# Fitting a nanobody to a bacterial SH3b domain-containing protein

The surface this nanobody covers on its target, a bacterial SH3b domain-containing protein, is chemically mixed. A helix presents phenylalanines, the adjoining loop offers backbone for hydrogen bonding, and nearby loops and strands carry charged side chains.

Target sequence: MNTRWFLVLLMVLIAHGAHADADGPDHWNVVGVAAGDVLNIRQEPSGTAAKIGEIPPDGTCVKNLRCVGGLTFEEFTTLSEAEQDEIKKERPRWCYIEYKGIKGWVAGRYLREGSCQQ

Starting nanobody: QVQLQESGGGLVAAGGSLRLSCAASGNIASIKFMGWYRQAPGKERELVASILDGDLIIYADSVKGRFTISRDNAKNTVYLAMASLKPEDTAVYYCAAAYLDSYGGQYYVDVNSLYWGQGTQVTVSS

Here is the predicted structure of the unmutated complex.
Amino acid sequence: MNTRWFLVLLMVLIAHGAHADADGPDHWNVVGVAAGDVLNIRQEPSGTAAKIGEIPPDGTCVKNLRCVGGLTFEEFTTLSEAEQDEIKKERPRWCYIEYKGIKGWVAGRYLREGSCQQ
Amino acid sequence: QVQLQESGGGLVAAGGSLRLSCAASGNIASIKFMGWYRQAPGKERELVASILDGDLIIYADSVKGRFTISRDNAKNTVYLAMASLKPEDTAVYYCAAAYLDSYGGQYYVDVNSLYWGQGTQVTVSS
Repeated sequence: MNTRWFLVLLMVLIAHGAHADADGPDHWNVVGVAAGDVLNIRQEPSGTAAKIGEIPPDGTCVKNLRCVGGLTFEEFTTLSEAEQDEIKKERPRWCYIEYKGIKGWVAGRYLREGSCQQ
Repeated sequence: QVQLQESGGGLVAAGGSLRLSCAASGNIASIKFMGWYRQAPGKERELVASILDGDLIIYADSVKGRFTISRDNAKNTVYLAMASLKPEDTAVYYCAAAYLDSYGGQYYVDVNSLYWGQGTQVTVSS
């Protein structure tokens, strides 16, 4: 008599939401881009990287995926405004985003927290 | 879409105490940084105290041992308890909140999505 009793431990899998980390807001609005210009979407986090798309100067619903560069927490809390401005030039912020099906890098200085209202 | 409202400022004699409150509302679940800044006339805005959600507290050297930052998560409120106040503490006090990004073992601040309260005046008479 071969009796195989498989005790299946039903682990309660808690479905984590799509966004549980604390890395910035869920969405961006474009700011500081002149009328008649665009915010470039680039293949790499660099101003010389290949352009793969663009966002209009009034763009909204730009999905935040992650950012790199800019001021560290220590620099922001301990340095003068003038020192912080120099670091922002040296280590500019770049954000990886999704906009209308295109994923890529945009210059972070043109992004501010937005909402994606229906 | 974070809103910050300060209260608790006023006039106090040197050596006295005040407690500032900053109530946060809106979509605050992902806000990791909250802090107090101050700006005296003719000076740059400077950090007084900050608190990271589940991480660390930082004080400016000039207020260590006299000021205490705390957070009530149930009320989404940050407090600054100020004791042994000096005329040099006279300033407008601002509550601030920000997102942080984690990268390469460091926290980075999103200065373009930094939220500020309207400020509360603290005046310490000699």

Numbering runs sequentially along each chain, with no antibody scheme. All structures and changes in binding described here are computed predictions, not measurements.

The binder's Phe33, Leu52 and Ile58 gather around target Phe73, while its CDR3 loop follows the backbone at target Leu71 and Phe73 and also reaches the target's Asp23, Arg93 and Glu113. Each trial makes substitutions in the baseline, the best design so far, and is compared with it.

## Trial 1: D101R + S113I

Binder Asp101 forms a salt bridge with target Arg93, and binder Ser113 hydrogen-bonds to the backbone of target Glu113. What happens when they become arginine and isoleucine?

The pair is expected to hurt binding greatly and is dropped. Arg101 hydrogen-bonds to the target backbone at Cys67 and Gly69, and Ile113 lies against target Pro25, Trp28, Arg112 and Glu113. The original polar links are gone, however. Their loss, or a positive charge near Arg93, may outweigh the new contacts.

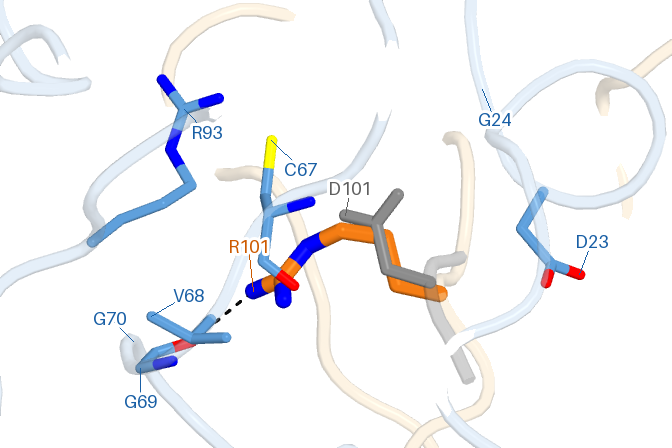
D101R near target Asp23, Cys67, Gly69 and Arg93, with the old side chain gray, the new one orange and target residues blue. In every panel, a dashed line is a polar contact in that particular model; the text goes by what most predictions agree on, which may be fewer bonds.

## Trial 2: I58L + Y108V

Binder Ile58 touches target Phe73, while binder Tyr108 lies along target Gly69, Leu71 and Thr72. How do leucine and valine fare in their places?

They are expected to hurt severely, so the baseline stands. The binder cannot be placed reliably, leaving no contacts to interpret. Exchanging a broad ring for a short valine is the more drastic change and a plausible cause, but it is not tested alone.

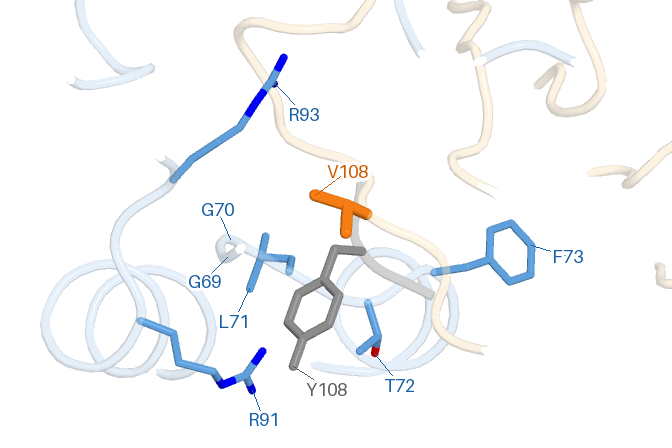
Y108V beside the target stretch from Gly69 to Phe73.

## Trial 3: Y103H

Binder Tyr103 rests against target Val68. What does histidine, a smaller ring, do here?

This substitution is expected to help, and it joins the baseline. His103 still meets Val68. Nearby, the hydrogen bond from the binder's Ser102 backbone to target Asp23 gives way to one between the backbones of binder Leu100 and Asp23. The smaller ring may let CDR3 settle more comfortably.

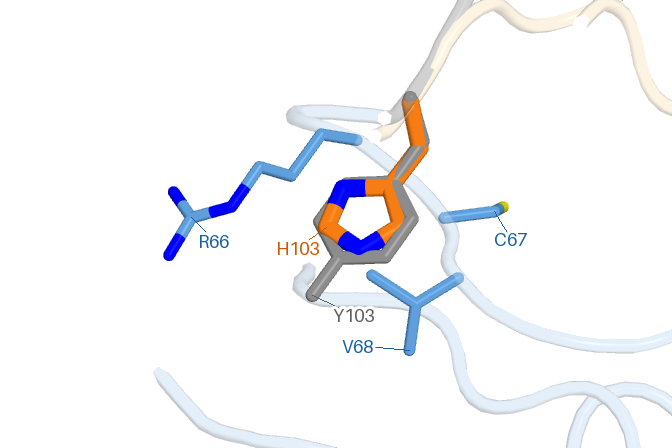
Y103H with target Arg66, Cys67 and Val68.

## Trial 4: D110N

Binder Asp110 sits against target Trp28 and Arg93. What follows from asparagine, which has a similar shape but no charge?

The change is expected to hurt badly, and Asp110 stays. Asn110 keeps the Trp28 contact but leaves Arg93, and binder Leu100 loses its backbone bond to target Asp23. Since size hardly changes, the likely explanation is that this position needs a negative charge beside the arginine.

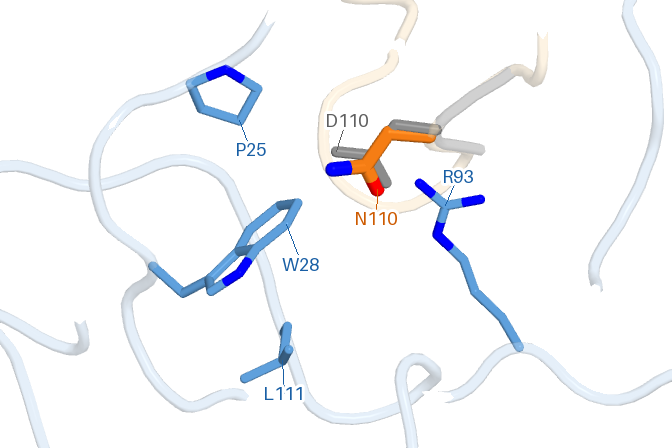
D110N among target Pro25, Trp28, Arg93 and Leu111.

## Trial 5: S30N + S113N

In CDR1, binder Ser30 only grazes target Gly24, while in CDR3 Ser113 bonds to the backbone of target Glu113. What does asparagine at both positions do?

Little change in binding is expected, and the baseline is retained. Asn30 hydrogen-bonds to the target backbone at Gly24, and Asn113 does so at Leu111 and Glu113. Meanwhile, binder Leu100 loses its backbone bond, and binder Asp101 comes close to the similarly charged target Asp23. Gains and costs may cancel.

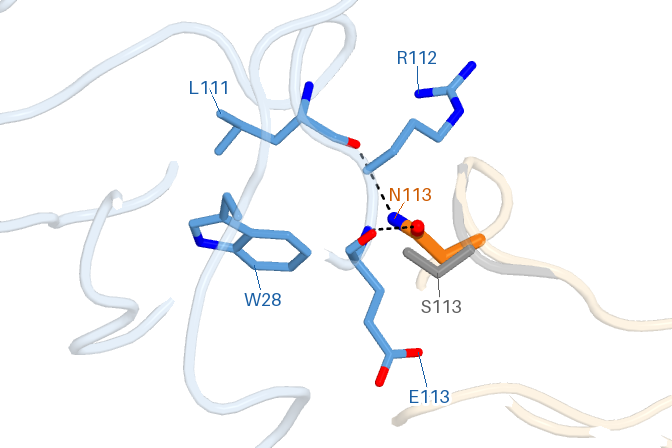
S113N with target Trp28, Leu111, Arg112 and Glu113.

## Trial 6: A29R

Binder Ala29, in CDR1, has no consistent contact with the target. Does a long, positive arginine make a difference?

It is expected to hurt and is set aside. Arg29 finds no lasting partner either, so the contacts do not explain the result.

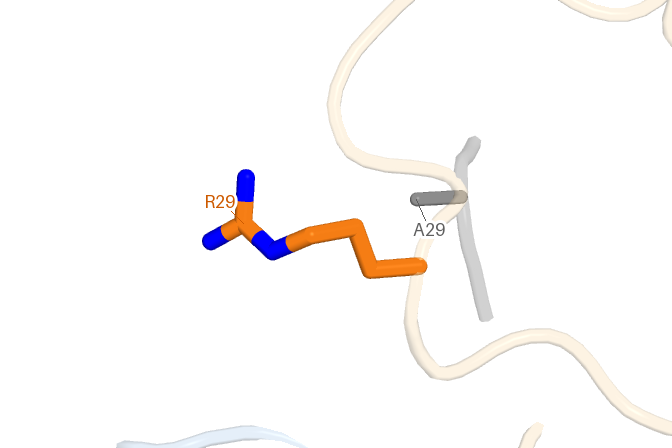
A29R, with no target residue near enough to be drawn.

## Trial 7: L52F

Binder Leu52, in CDR2, leans on target Phe73. What happens when it becomes aromatic too?

Phenylalanine is expected neither to help nor to hurt, so leucine remains. Phe52 meets the same target ring, while binder Leu100 gains contact with that ring and loses its bond to target Asp23. Either hydrophobic side chain seems adequate at position 52.

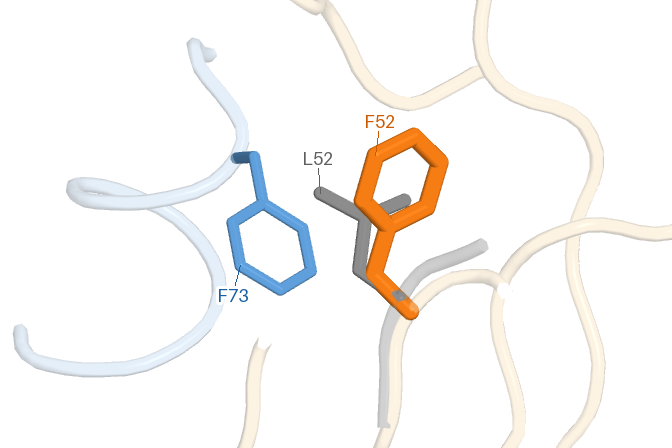
L52F next to target Phe73.

## Trial 8: A29R + D101E

Binder Ala29 lacks a regular partner, and binder Asp101 pairs with target Arg93. How does arginine at 29 combine with a longer acid at 101?

Together they are expected to hurt greatly, and neither is kept. Yet Arg29 forms a salt bridge with target Asp26, and Glu101 preserves the Arg93 bridge while touching target Cys67. These attractive contacts do not account for the outcome. A29R is unfavorable alone and may contribute here.

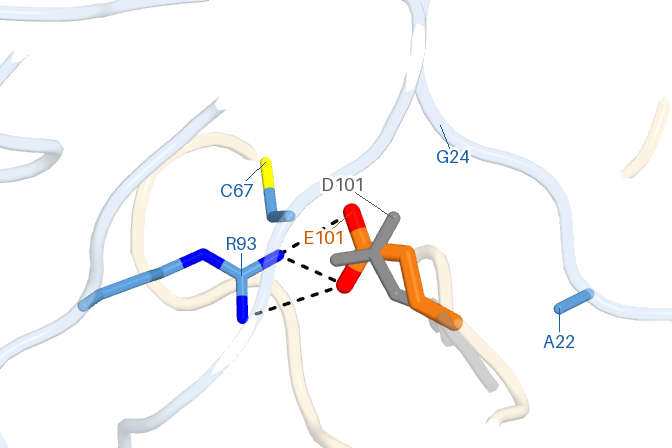
D101E with target Ala22, Gly24, Cys67 and Arg93.

## Trial 9: H103Y + V111P

Binder His103 touches target Val68, and binder Val111 fits against target Phe76. What comes of restoring tyrosine at 103 and putting proline at 111?

The combination is expected to hurt markedly and is discarded. Tyr103 still meets Val68, but Pro111 leaves Phe76 and only brushes target Lys88. Binder Ser113 also loses its hydrogen bond. Proline's constrained backbone may distort CDR3, adding to the cost of undoing Y103H.

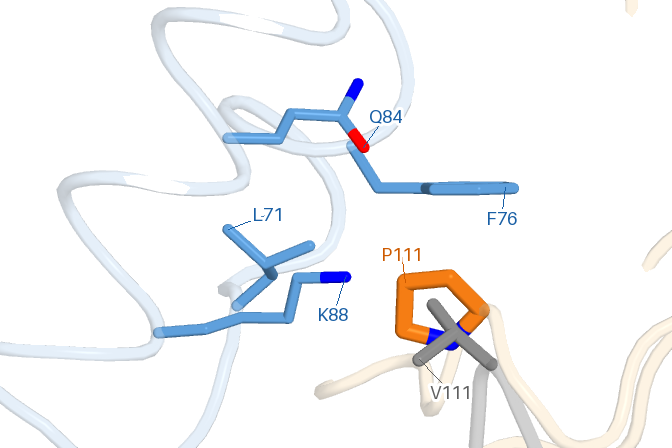
V111P near target Leu71, Phe76, Gln84 and Lys88.

## Trial 10: L100V + D101E

Binder Leu100 bonds backbone to backbone with target Asp23, and binder Asp101 bridges to target Arg93. What do valine and glutamate do side by side?

This pair is expected to help, and both enter the baseline. Val100 lightly touches target Asp23 and Gly24. Glu101 lies against target Asp23 and Cys67, without the salt bridge. Binder Ser102 regains its bond to Asp23, and binder Gln106 reaches target Thr72. A better seating of the loop may be responsible, though neither substitution can be credited alone. D101E fares very differently here than alongside A29R.

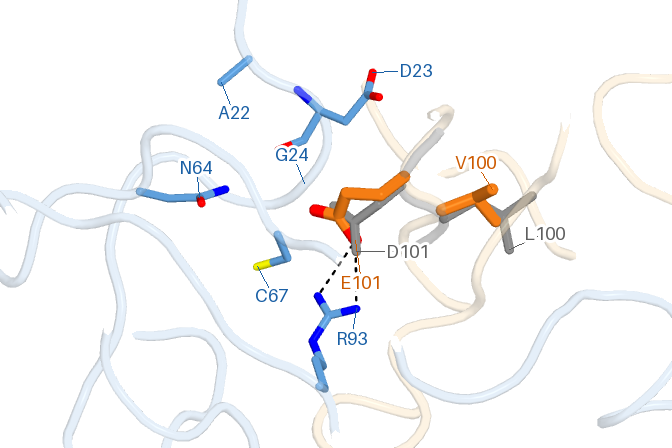
L100V + D101E with target Asp23, Gly24, Cys67 and Arg93.

## Trial 11: L52F + V111L

Binder Leu52 contacts target Phe73, and binder Val111 now sits against target Leu71 and Phe76. What if both hydrophobic side chains grow?

Enlarging them is expected to hurt severely, leaving the baseline unchanged. Both keep their partners, and the binder's new Leu111 also reaches target Lys88, but binder Leu56, Ser102 and Gln106 lose contacts. L52F alone is neutral on an earlier baseline, so suspicion falls on the extra bulk at 111, which may shift the binder.

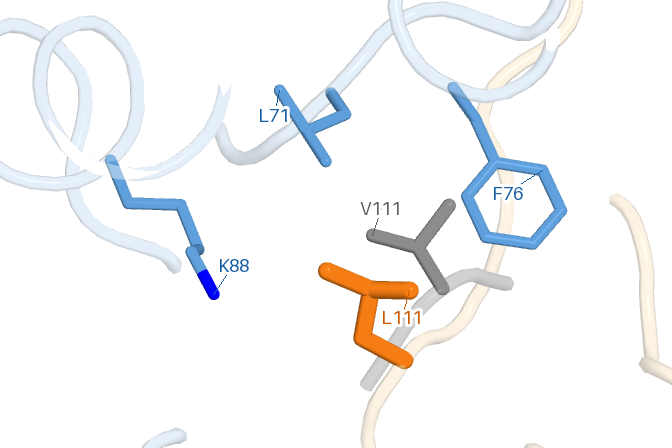
V111L with target Leu71, Phe76 and Lys88, the old binder overlaid on the new pose.

## Trial 12: H103I + Y108S

Binder His103 touches target Val68 and bonds to the backbone of target Gly69. Binder Tyr108 covers target Gly69, Gly70 and Thr72. What results from replacing these rings with isoleucine and serine?

The substitutions are expected to hurt greatly and are dropped. No dependable arrangement of the complex emerges, as also happens with I58L + Y108V. That suggests a need for a broad ring over the glycines' exposed backbone, although each trial includes a second change.

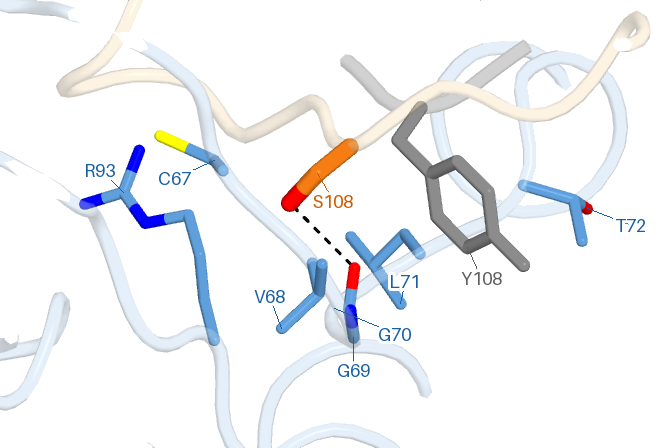
Y108S beside target Cys67 through Thr72 and Arg93.

## Trial 13: Y99L + Y107M

Binder Tyr99 lies against target Gly24, Pro25 and Glu113, hydrogen-bonding to the glutamate. Binder Tyr107 pairs its backbone with that of target Phe73. How do leucine and methionine compare?

They are expected to hurt substantially, so both tyrosines stay. Met107 preserves the backbone bond and touches target Ala22. Leu99 loses both the Gly24 contact and the hydrogen bond. Having neither ring nor hydroxyl, it is the likelier cause.

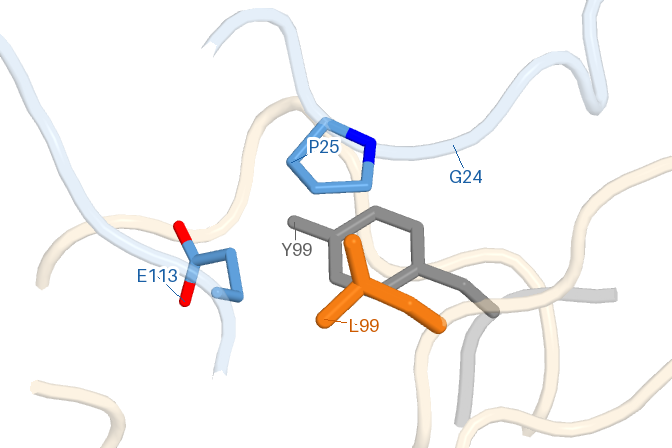
Y99L with target Gly24, Pro25 and Glu113.

## Trial 14: S30N + S113N

Binder Ser30 still skims target Gly24, and binder Ser113 still bonds to the backbone of target Glu113. How do the asparagines fare on a baseline carrying L100V + D101E?

Here they are expected to help, and both are carried forward. Asn30 bonds to the target backbone at Ala22 and Gly24 and touches target Asp23. Asn113 bonds to the target backbone at Leu111 and Glu113 and rests against target Arg112, although binder Asn112 loses hydrogen bonds.

Asparagine's amide reaches farther than serine's hydroxyl and suits exposed backbone. Compared with trial 5, Asn30 engages more fully and no new like-charge encounter appears, which may explain the different outcome.

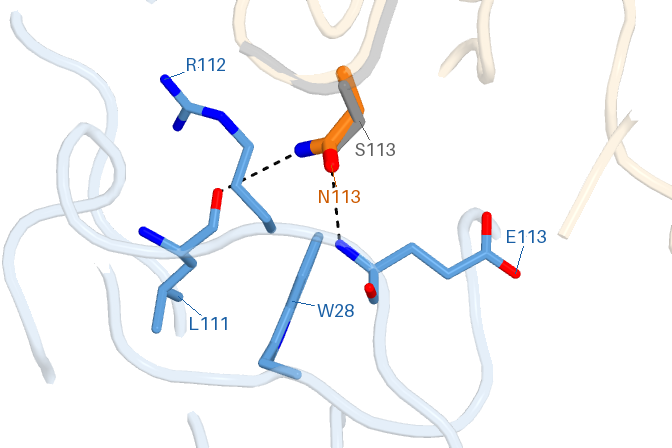
S113N beside target Trp28 and Leu111 through Glu113.

## Trial 15: L56F + Y107H

Binder Leu56 touches target Phe73, whose backbone pairs with that of binder Tyr107. What is the effect of phenylalanine at 56 and histidine at 107?

Binding is expected to stay about the same, and the baseline holds. Both interactions with Phe73 survive, though binder Tyr108 slips off target Gly70. A backbone bond does not require a particular side chain, which probably explains why histidine is tolerated.

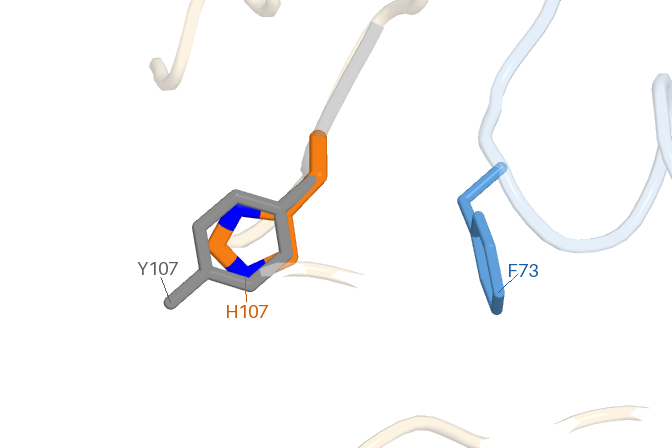
Y107H next to target Phe73.

## Trial 16: L52F + Y107R

Binder Leu52 and Tyr107 meet target Phe73 through side chain and backbone, respectively. What happens with phenylalanine and arginine?

This combination is expected to hurt and is not adopted. The contacts are unchanged and offer no explanation. Given the earlier neutral result for L52F, arginine's charge or flexibility may carry a cost even with the backbone bond intact.

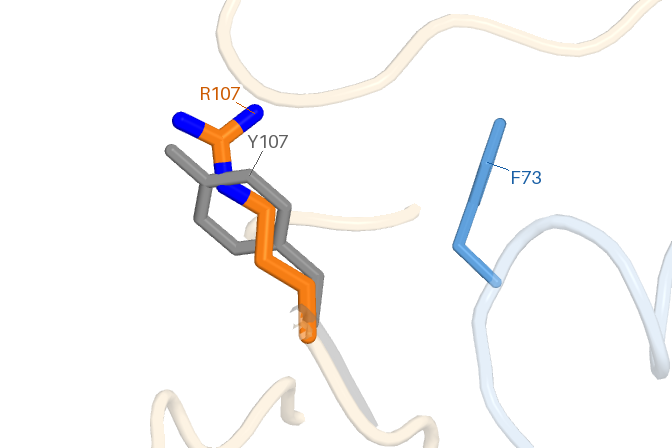
Y107R next to target Phe73.

## Trial 17: V111T

Binder Val111 nestles against target Leu71 and Phe76. What does threonine, similar in shape but bearing a hydroxyl, do there?

No appreciable effect on binding is expected, and valine stays. Thr111 keeps Phe76 but loses Leu71, while binder Asn112 gains a bond to the backbone of target Gly108. Beside the proline and leucine trials, this suggests that a small, branched shape matters more than being wholly nonpolar.

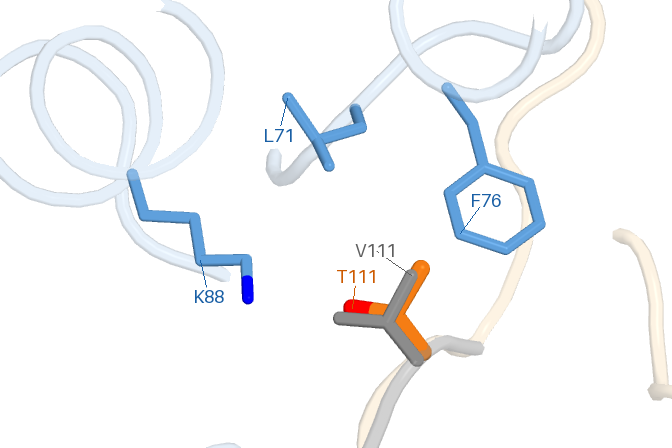
V111T with target Leu71, Phe76 and Lys88.

## Trial 18: L52A + E101Y

Binder Leu52 leans on target Phe73, and binder Glu101 on target Asp23 and Cys67. What if the first shrinks to alanine and the second becomes tyrosine?

The pair is expected to hurt, so the baseline is kept. Ala52 still touches Phe73. Tyr101 adds contacts with target Val68 and Arg93 and bonds to the backbone of target Gly69, but binder Asp110 loses its packing against Arg93. Tyrosine may crowd out that aspartate, or alanine may cover Phe73 too thinly.

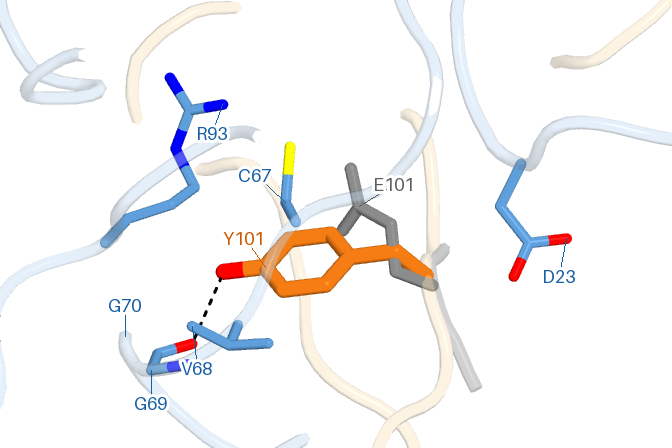
E101Y with target Asp23, Cys67 through Gly70, and Arg93.

## The design carrying S30N + L100V + D101E + Y103H + S113N

The best design overall is the baseline from trial 14. Together, its substitutions are expected to help binding greatly relative to the starting nanobody, and its interface is predicted with confidence.

Final sequence: QVQLQESGGGLVAAGGSLRLSCAASGNIANIKFMGWYRQAPGKERELVASILDGDLIIYADSVKGRFTISRDNAKNTVYLAMASLKPEDTAVYYCAAAYVESHGGQYYVDVNNLYWGQGTQVTVSS

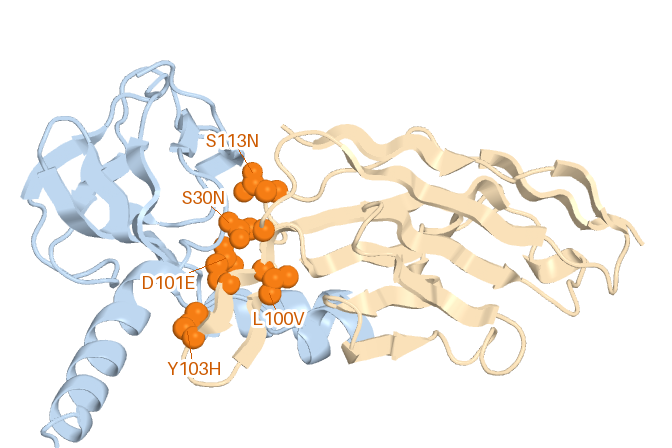
The final complex, with the target pale blue, the binder pale orange and side chains that differ from the start as orange spheres.

## What this target wants from a binder

The predictions favor hydrophobic cover for target Phe73 and Phe76, supplied by binder Phe33, Leu52, Leu56, Ile58, Val109 and Leu114, with backbone pairing through binder positions 107 and 109. In CDR3, the clearest preference is for aspartate at 110, facing target Arg93. Histidine is favored over tyrosine at 103, and a compact valine or threonine suits 111. Paired substitutions also point to keeping tyrosine at 99 and 108.

Valine at binder position 100 with glutamate at 101 is favored as a pair. In that setting, so are asparagines at 30 and 113, which reach the target's backbone.

The predictions argue against neutralizing binder Asp110 or placing arginine at 29. With less certainty, since each comes with another change, they also disfavor proline or leucine at 111, arginine at 101 or 107, and tyrosine at 101. Added contacts tend to be a poor trade when they disturb the way CDR3 already lies on the target.